The target was the regulatory subunit of the bacterial RuvABC resolvasome, the machinery that processes Holliday junctions. Its binding site was a largely hydrophobic surface assembled from helices, strands and loops, with several polar groups available for hydrogen bonding.

The target sequence, which may represent a single domain, was: MIGRLQGILLEKQPPEILLNVQGVGYELLLPMTSFYDLPEIGQETTLFTHLVVREDAHLLFGFAQKTDRTLFRELIKTNGVWA

The starting binder, a nanobody of 123 residues, was: QVQLQESGGGLVQAGGSLRLSCTTSGRTSSIFSVSWFRQAPGEEREFVGAILWLNGNPYYADSVKGRFTISRDNAKNTFYLQMNSLKTEDTAVYYCAASALSEDISKGLEIYWGQGTQVTVSS

A model of the two together, with the target as the first chain:
Amino acid sequence: MIGRLQGILLEKQPPEILLNVQGVGYELLLPMTSFYDLPEIGQETTLFTHLVVREDAHLLFGFAQKTDRTLFRELIKTNGVWA
Amino acid sequence: QVQLQESGGGLVQAGGSLRLSCTTSGRTSSIFSVSWFRQAPGEEREFVGAILWLNGNPYYADSVKGRFTISRDNAKNTFYLQMNSLKTEDTAVYYCAASALSEDISKGLEIYWGQGTQVTVSS
Repeated sequence: MIGRLQGILLEKQPPEILLNVQGVGYELLLPMTSFYDLPEIGQETTLFTHLVVREDAHLLFGFAQKTDRTLFRELIKTNGVWA
Repeated sequence: QVQLQESGGGLVQAGGSLRLSCTTSGRTSSIFSVSWFRQAPGEEREFVGAILWLNGNPYYADSVKGRFTISRDNAKNTFYLQMNSLKTEDTAVYYCAASALSEDISKGLEIYWGQGTQVTVSS
């Protein structure tokens, strides 16, 4: 559903960021491999995303590389609670 | 819940080498990545590098590229930081950390930290 976001990095607090996309603030969760590839606050960045929508969770995960997102999706498939 | 324990720290002369280990236990099947950080007295924690669990792809900070190598022993749930060509500025407490899927879906990813191991590089 949401596959990619490009915006201005407003806040970083690992594992979370706040990304401003034309006035909409998206909260994203990043693994450390993607988090420490981010530019400085105030700079533009592009993230590949994975949306999780469940009765008890609405989460947006962000990745610097598409290949990292692919591996994250594989991890979810093999994790019982997340599958 | 993921537990991490570092080992292998110590005193080494500049130009020398040292290998750190990080042993993981608990819900290790939930781990996405394992990272190494370091912190010198009075400084903020610095990212050193990371490795993805599933494919073993490593990532390194610019300050250590070409000198440090991260690897995994799949059979033992153990990760290594091989540090070569050590400099006095590499002196720090080194931590391993894991990003893992939470059992509570609403939390998403959680970060688990080890206790740290001291590395001292003398001139």

Residues are numbered sequentially along each chain, not by an antibody scheme. All structures and effects on binding were computed, and none was measured. Each candidate made one change to the running best, which was initially the starting binder.

## Candidate 1: L101Y

L101Y replaced a CDR3 leucine that lay against the target's Phe72, Leu75, Ile76, Asn79 and Trp82. On a first computed assessment, the change seemed to hurt binding severely. The variant could not be placed reliably on the target, so its contacts were unknown. The hydrophobic pocket probably could not accommodate a large ring with a polar tip.

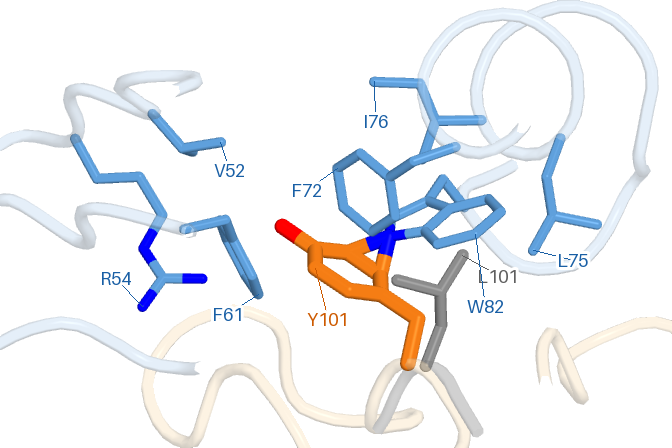
L101Y is shown with the old side chain in gray, the new one in orange, and target residues including Phe72, Leu75, Ile76 and Trp82 in blue. Dashes in these pictures mark polar contacts in a single prediction; the text counts only contacts that most of the models share.

## Candidate 2: N55L

In CDR2, N55L altered an asparagine resting on the target's Leu71. Modeling suggested that the binder retained about the same affinity, and the change was not kept. The leucine only grazed Leu71, while binder Ser29 gained a backbone hydrogen bond to target Asn79. Added hydrophobicity apparently offered little where the side chain made so little contact.

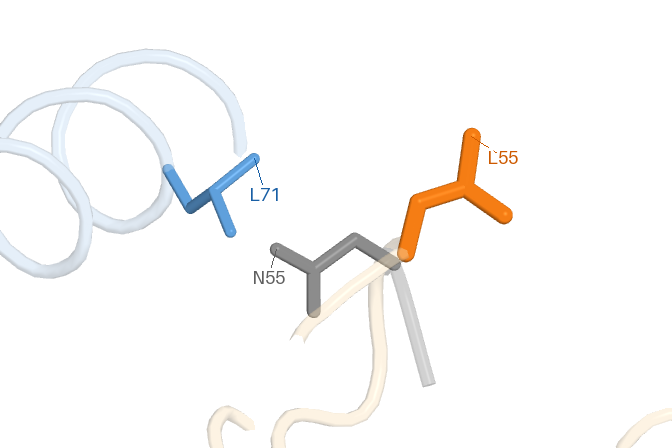
N55L is shown beside target Leu71.

## Candidate 3: S102D

S102D placed a negative charge in CDR3, where serine had made a backbone hydrogen bond to the target's Trp82. Against the running best, the candidate was predicted to be a poorer binder. Aspartate formed no lasting target contact, and binder Phe32 lost touch with target Asp68. The side chain may have influenced the local loop shape on which the hydrogen bond depended.

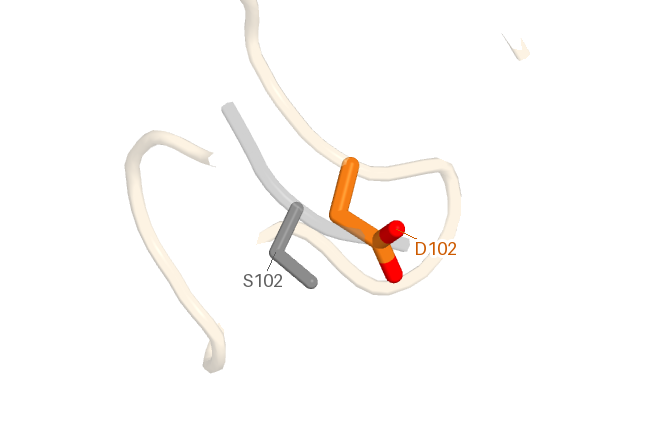
S102D is shown with no target residue near enough to be drawn.

## Candidate 4: F32K

F32K exchanged a CDR1 ring that contacted the target's Pro31, Phe63, Asp68, Leu71, Phe72 and Leu75. The calculation pointed to a large loss of binding. No dependable bound arrangement emerged. Lysine presumably could not replace the broad aromatic surface, and its charge would be costly to bury among mostly nonpolar neighbors.

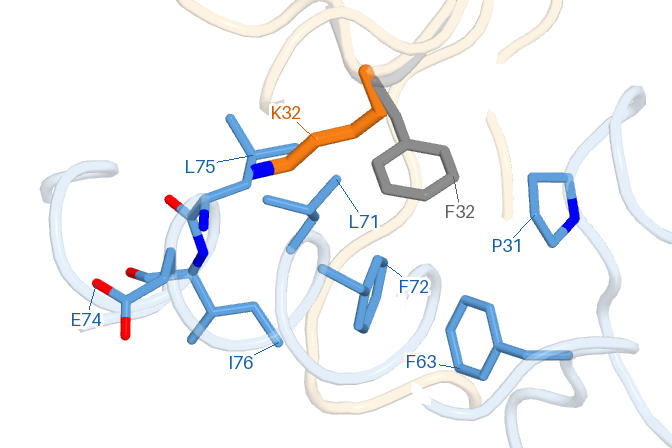
F32K is overlaid on the earlier design's pose, among target residues including Pro31, Phe63, Leu71, Phe72 and Leu75.

## Candidate 5: L109I

L109I moved the branch point of a CDR3 side chain that touched the target's Pro31 and Phe61. Modeling suggested a large gain in affinity, and this candidate became the running best. Ile109 kept both contacts and also reached target Phe72, although binder Phe32 and Phe37 lost contact with target Phe63 and Tyr36, respectively. Because the two isomers match in size, the benefit probably came from a better fit of shape.

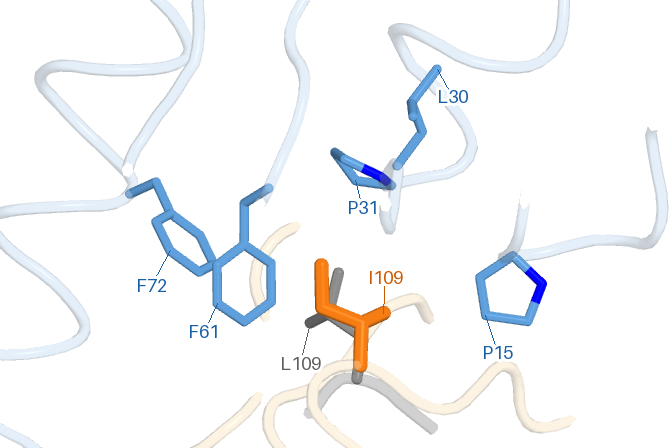
L109I is shown with target Pro15, Leu30, Pro31, Phe61 and Phe72.

## Candidate 6: W53R

W53R replaced a CDR2 tryptophan that had no persistent contact with the target. The result was predicted to be a better binder than the running best, and W53R was carried forward alongside L109I. Arginine merely brushed the target's Leu75, so the contacts did not explain the improvement.

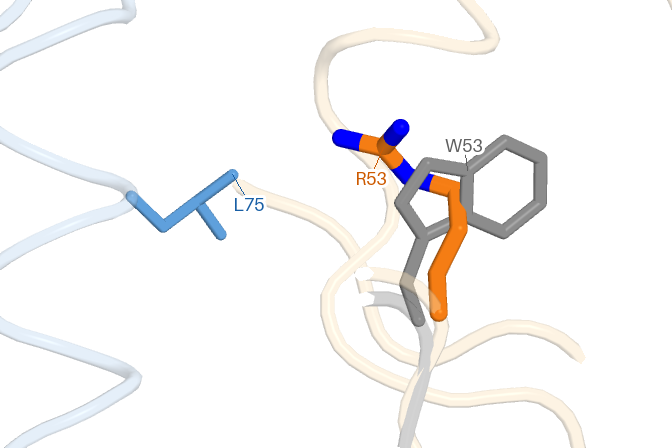
W53R is shown near target Leu75.

## Candidate 7: I109Y

I109Y introduced an aromatic ring where isoleucine met the target's Pro31, Phe61 and Phe72. Computed binding appeared to suffer greatly. Tyrosine preserved those contacts and added target Leu29 and Leu30, but binder Ser99 lost its packing against target Pro31 and its hydrogen bond to the backbone of target Met32. The ring may have made room for itself at its neighbor's expense.

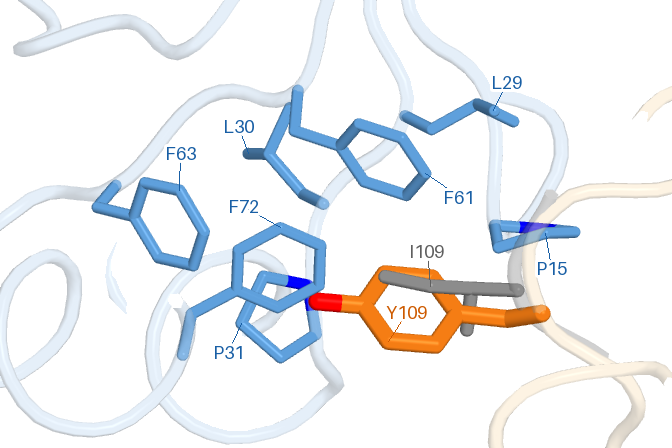
I109Y is shown among target residues including Leu29, Leu30, Pro31, Phe61 and Phe72.

## Candidate 8: Y59L

Y59L removed a CDR2 tyrosine that leaned on the target's Thr33 and hydrogen-bonded to its Asp68. In the model, the binder lost much of its affinity. Leucine touched target Thr33, Tyr36 and Asp37 but could not supply the hydrogen bond, and packing by binder Phe32, Phe37 and Leu52 was partly lost. The tyrosine hydroxyl probably helped to hold this side of the interface in position.

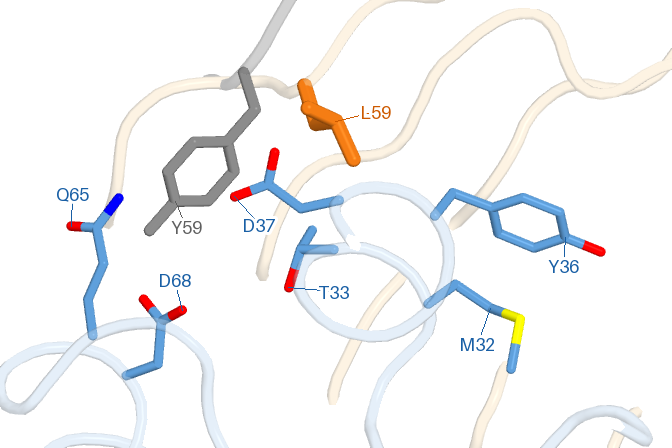
Y59L is shown with target residues including Thr33, Tyr36, Asp37 and Asp68.

## Candidate 9: I105T

I105T put a smaller, more polar residue where CDR3 contacted the target's Arg54, Val81 and Trp82. Binding was predicted to be essentially unchanged, and the running best kept isoleucine. Threonine reached the same partners, suggesting that a smaller β-branched side chain sufficed on this partly polar patch.

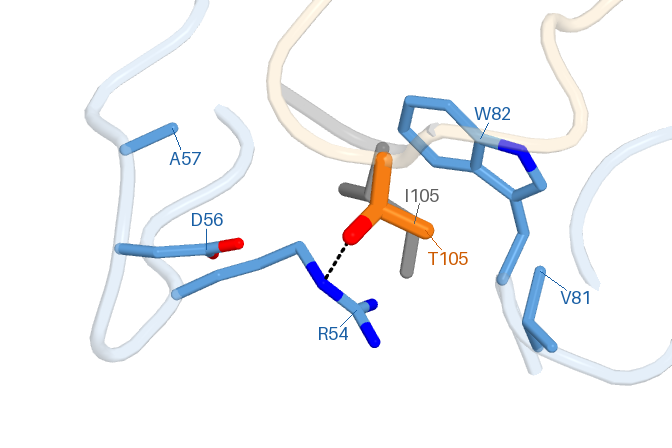
I105T is shown with target Arg54, Asp56, Ala57, Val81 and Trp82.

## Candidate 10: L101M

L101M substituted an unbranched chain for the leucine seated among the target's Phe72, Leu75, Ile76, Asn79 and Trp82. The computed assessment indicated severe harm to binding, and it yielded no trustworthy complex. Taken with L101Y, this suggested that the pocket favored leucine's compact, branched shape and that hydrophobicity alone was insufficient.

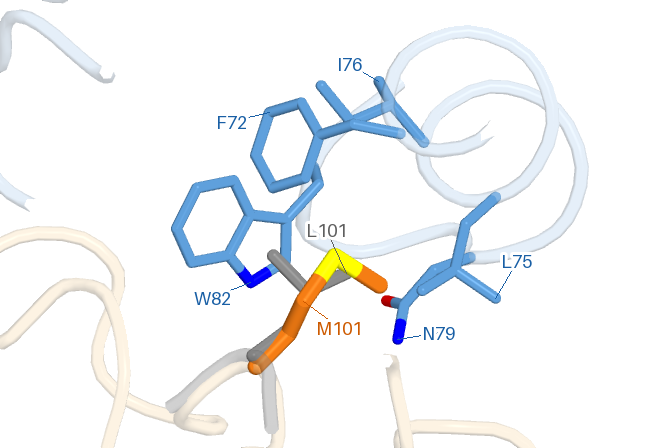
L101M is shown with target Phe72, Leu75, Ile76, Asn79 and Trp82.

## Candidate 11: G108F

G108F added a ring to a CDR3 glycine that skimmed the target's Leu29, Leu59, Phe61 and Trp82. Modeling suggested a steep fall in affinity. Phenylalanine spread over target Leu29, Leu30, Pro31, Phe61, Phe72 and Trp82, yet binder Ser99 and Ile109 both parted from Pro31, and Ser99 lost its hydrogen bond to target Met32. Glycine's small size or backbone freedom probably let the loop settle closely.

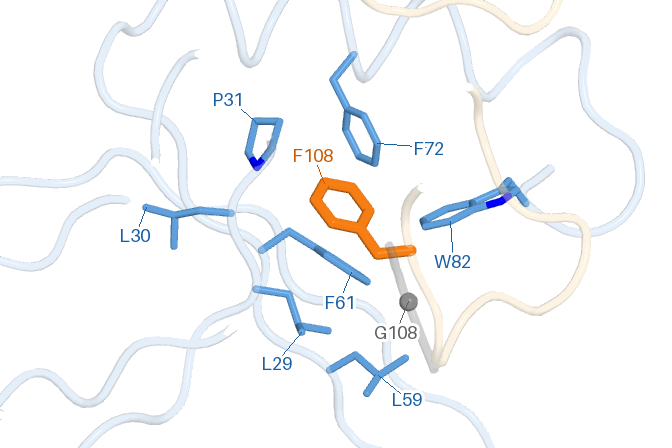
G108F is shown among target residues including Leu29, Pro31, Phe61, Phe72 and Trp82.

## Candidate 12: S102I

S102I placed a branched hydrophobic residue at the serine that made a backbone hydrogen bond to target Trp82. Relative to the running best, a far poorer binder was predicted. Isoleucine found no stable partner, and the adjacent binder Leu101 also lost contact with Trp82. Since aspartate had likewise removed the bond, this part of the loop seemed to need serine's small side chain.

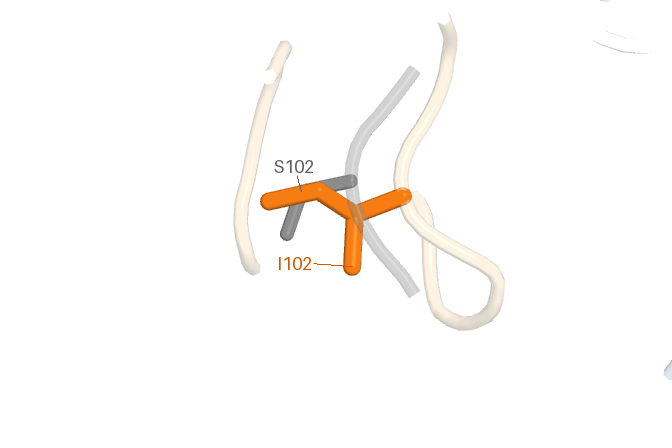
S102I is shown without target residues, none being close enough to draw.

## Candidate 13: I109H

I109H set a polar ring in place of the isoleucine touching target Pro31, Phe61 and Phe72. By computation, the change seemed to weaken binding sharply. Histidine contacted target Pro15, Leu29, Leu30 and Phe61 and hydrogen-bonded to the Leu30 backbone, but left Pro31 and Phe72. As with tyrosine, binder Ser99 lost its hold on target Pro31 and Met32, suggesting that rings here disturbed the seating of CDR3.

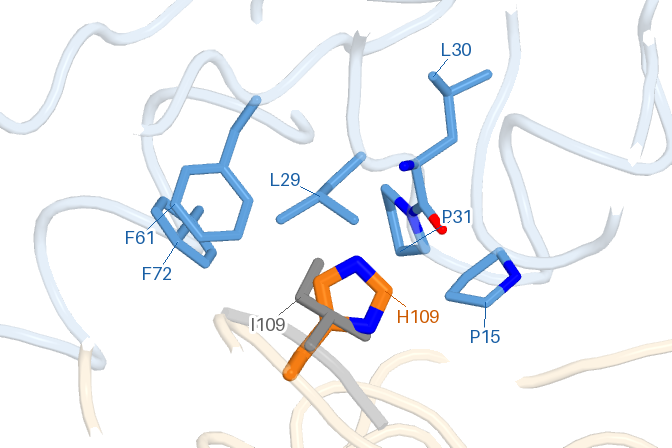
I109H is shown with target Pro15, Leu29, Leu30, Pro31, Phe61 and Phe72.

## Candidate 14: I111N

I111N introduced an amide at a CDR3 position adjoining the target's Pro15 and Met32. Modeled affinity stayed about the same, and the change was not adopted. Asparagine retained only Met32, while new contacts elsewhere included binder Ser35 with target Met32 and binder Phe37 with target Tyr36. Either the Pro15 contact mattered little or these gains offset its loss.

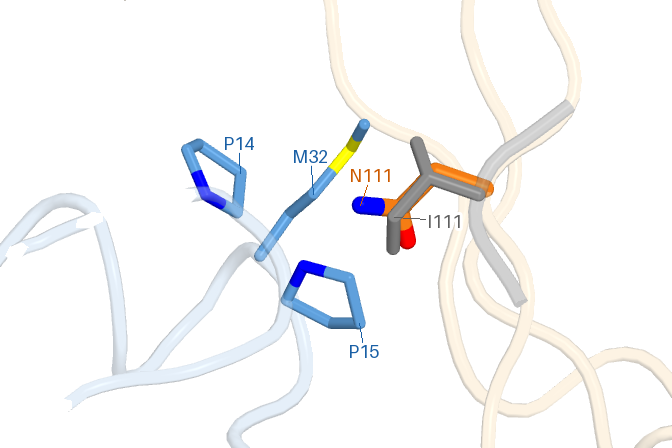
I111N is shown beside target Pro14, Pro15 and Met32.

## Candidate 15: S33R

S33R brought a long, positively charged side chain to a CDR1 position in light contact with target Pro31 and Thr33. The candidate was predicted to bind far more poorly than the running best. Its placement was too uncertain for contacts to be read, but arginine's bulk, its charge or both may have been unsuited to lying so near the target backbone.

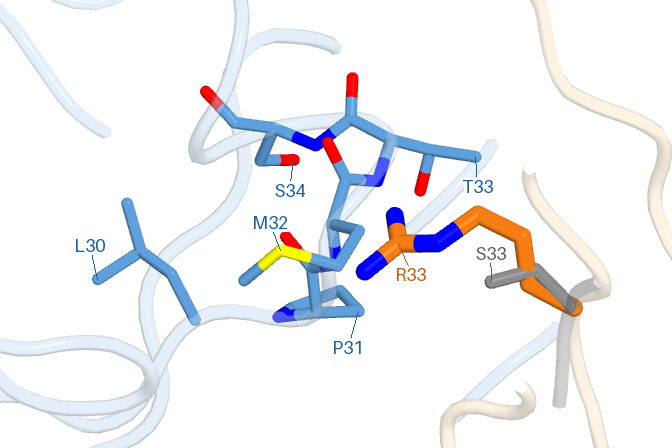
S33R is overlaid on the earlier design's pose, beside target Leu30, Pro31, Met32, Thr33 and Ser34.

## Candidate 16: S33D

S33D gave the same position, at the fringe of target Pro31 and Thr33, a short acidic side chain. Modeling suggested that binding improved, and the candidate became the running best. Aspartate hydrogen-bonded to the backbone of target Met32 and Thr33 and to the Thr33 side chain, against which it also packed. Binder Leu52 and Tyr59 gained contacts with target Thr33 and Tyr36, respectively. The carboxylate probably capped exposed amide groups at the start of a target helix, a role that arginine could not fill.

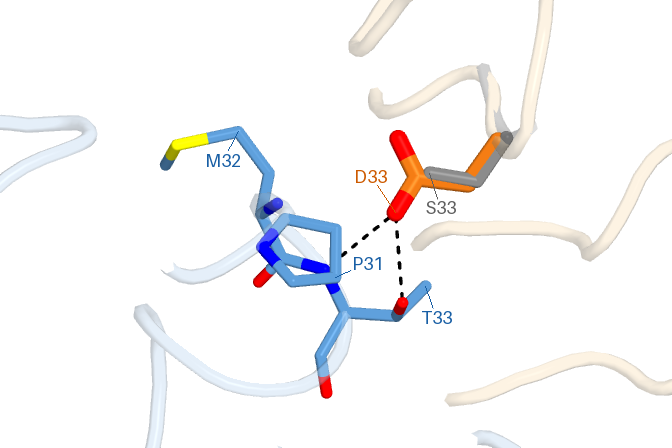
S33D is shown beside target Pro31, Met32 and Thr33.

## Candidate 17: N55W

N55W enlarged the CDR2 residue lying against the target's Leu71. The model indicated a large loss of affinity. Tryptophan touched target Thr70 and Leu71, but binder Leu54 separated from target Leu75, and binder Tyr59 lost both its contact with target Tyr36 and its hydrogen bond to target Asp68. As leucine had been tolerated here, the likely problem was bulk that shifted CDR2.

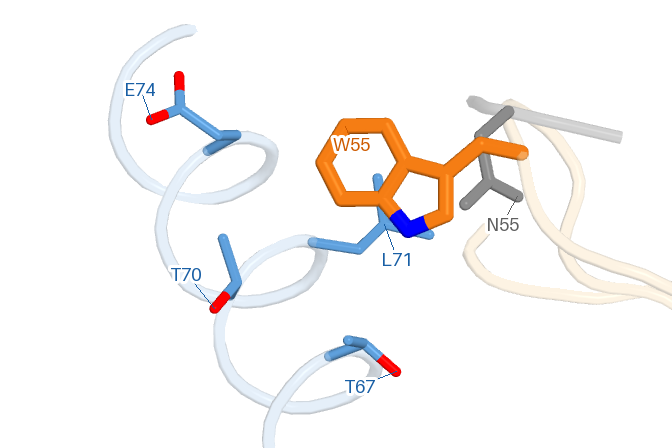
N55W is shown with target Thr67, Thr70, Leu71 and Glu74.

## Candidate 18: S35P

S35P replaced a CDR1 serine that only just reached the target's Met32. Against the running best, the change was predicted to give a poorer binder. Proline packed against Met32, while binder Phe37 exchanged that partner for target Tyr36, which binder Tyr59 no longer touched. Proline's constrained backbone and missing amide hydrogen may have distorted the local structure.

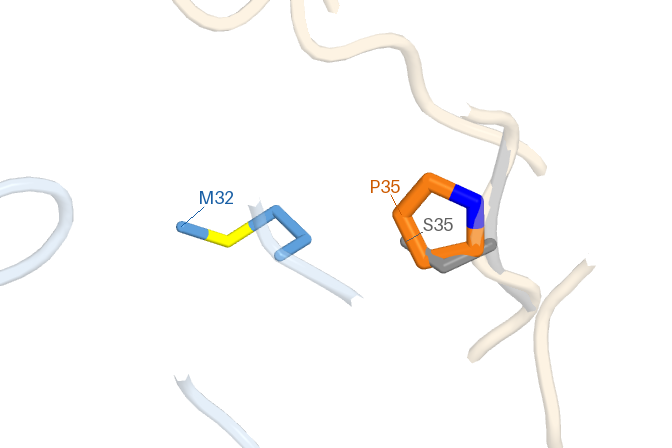
S35P is shown beside target Met32.

## The resulting design

The best design overall was candidate 16, which carried L109I+W53R+S33D. It was predicted to bind far better than the starting nanobody, and its interface was modeled with confidence.

Its sequence was: QVQLQESGGGLVQAGGSLRLSCTTSGRTSSIFDVSWFRQAPGEEREFVGAILRLNGNPYYADSVKGRFTISRDNAKNTFYLQMNSLKTEDTAVYYCAASALSEDISKGIEIYWGQGTQVTVSS

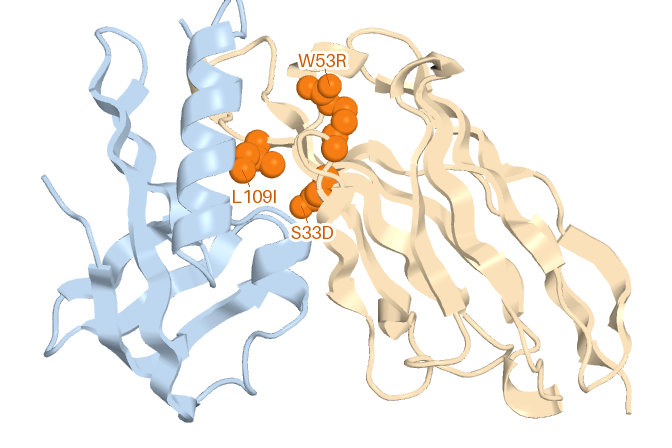
The whole final complex is shown with the target in pale blue, the binder in pale orange, and the side chains changed by L109I+W53R+S33D as orange spheres.

The predictions favored a binder with closely fitted hydrophobic side chains. Its Phe32 supplied an aromatic face to target Leu71, Phe72 and Leu75, and its Leu101 filled the pocket between target Phe72 and Trp82. At binder position 109, facing target Pro31, Phe61 and Phe72, isoleucine was much preferred to leucine, tyrosine or histidine.

Around this core, the favored polar groups had specific partners. Binder Asp33 and Ser99 engaged the target backbone around Met32, binder Tyr59 bonded to target Asp68, and binder Ser102 maintained the backbone bond to target Trp82. Arginine was preferred to tryptophan at binder position 53, for no evident reason. Binder positions 55, 105 and 111 were more permissive, accepting leucine, threonine and asparagine, respectively.

The predictions argued against lysine at binder position 32, arginine at 33, proline at 35, leucine at 59, the tested replacements at 101 and 102, and rings at 55, 108 or 109. Those rings touched more of the target but came with the loss of existing hydrogen bonds, so the models favored side chains that fitted their space and left neighboring interactions intact.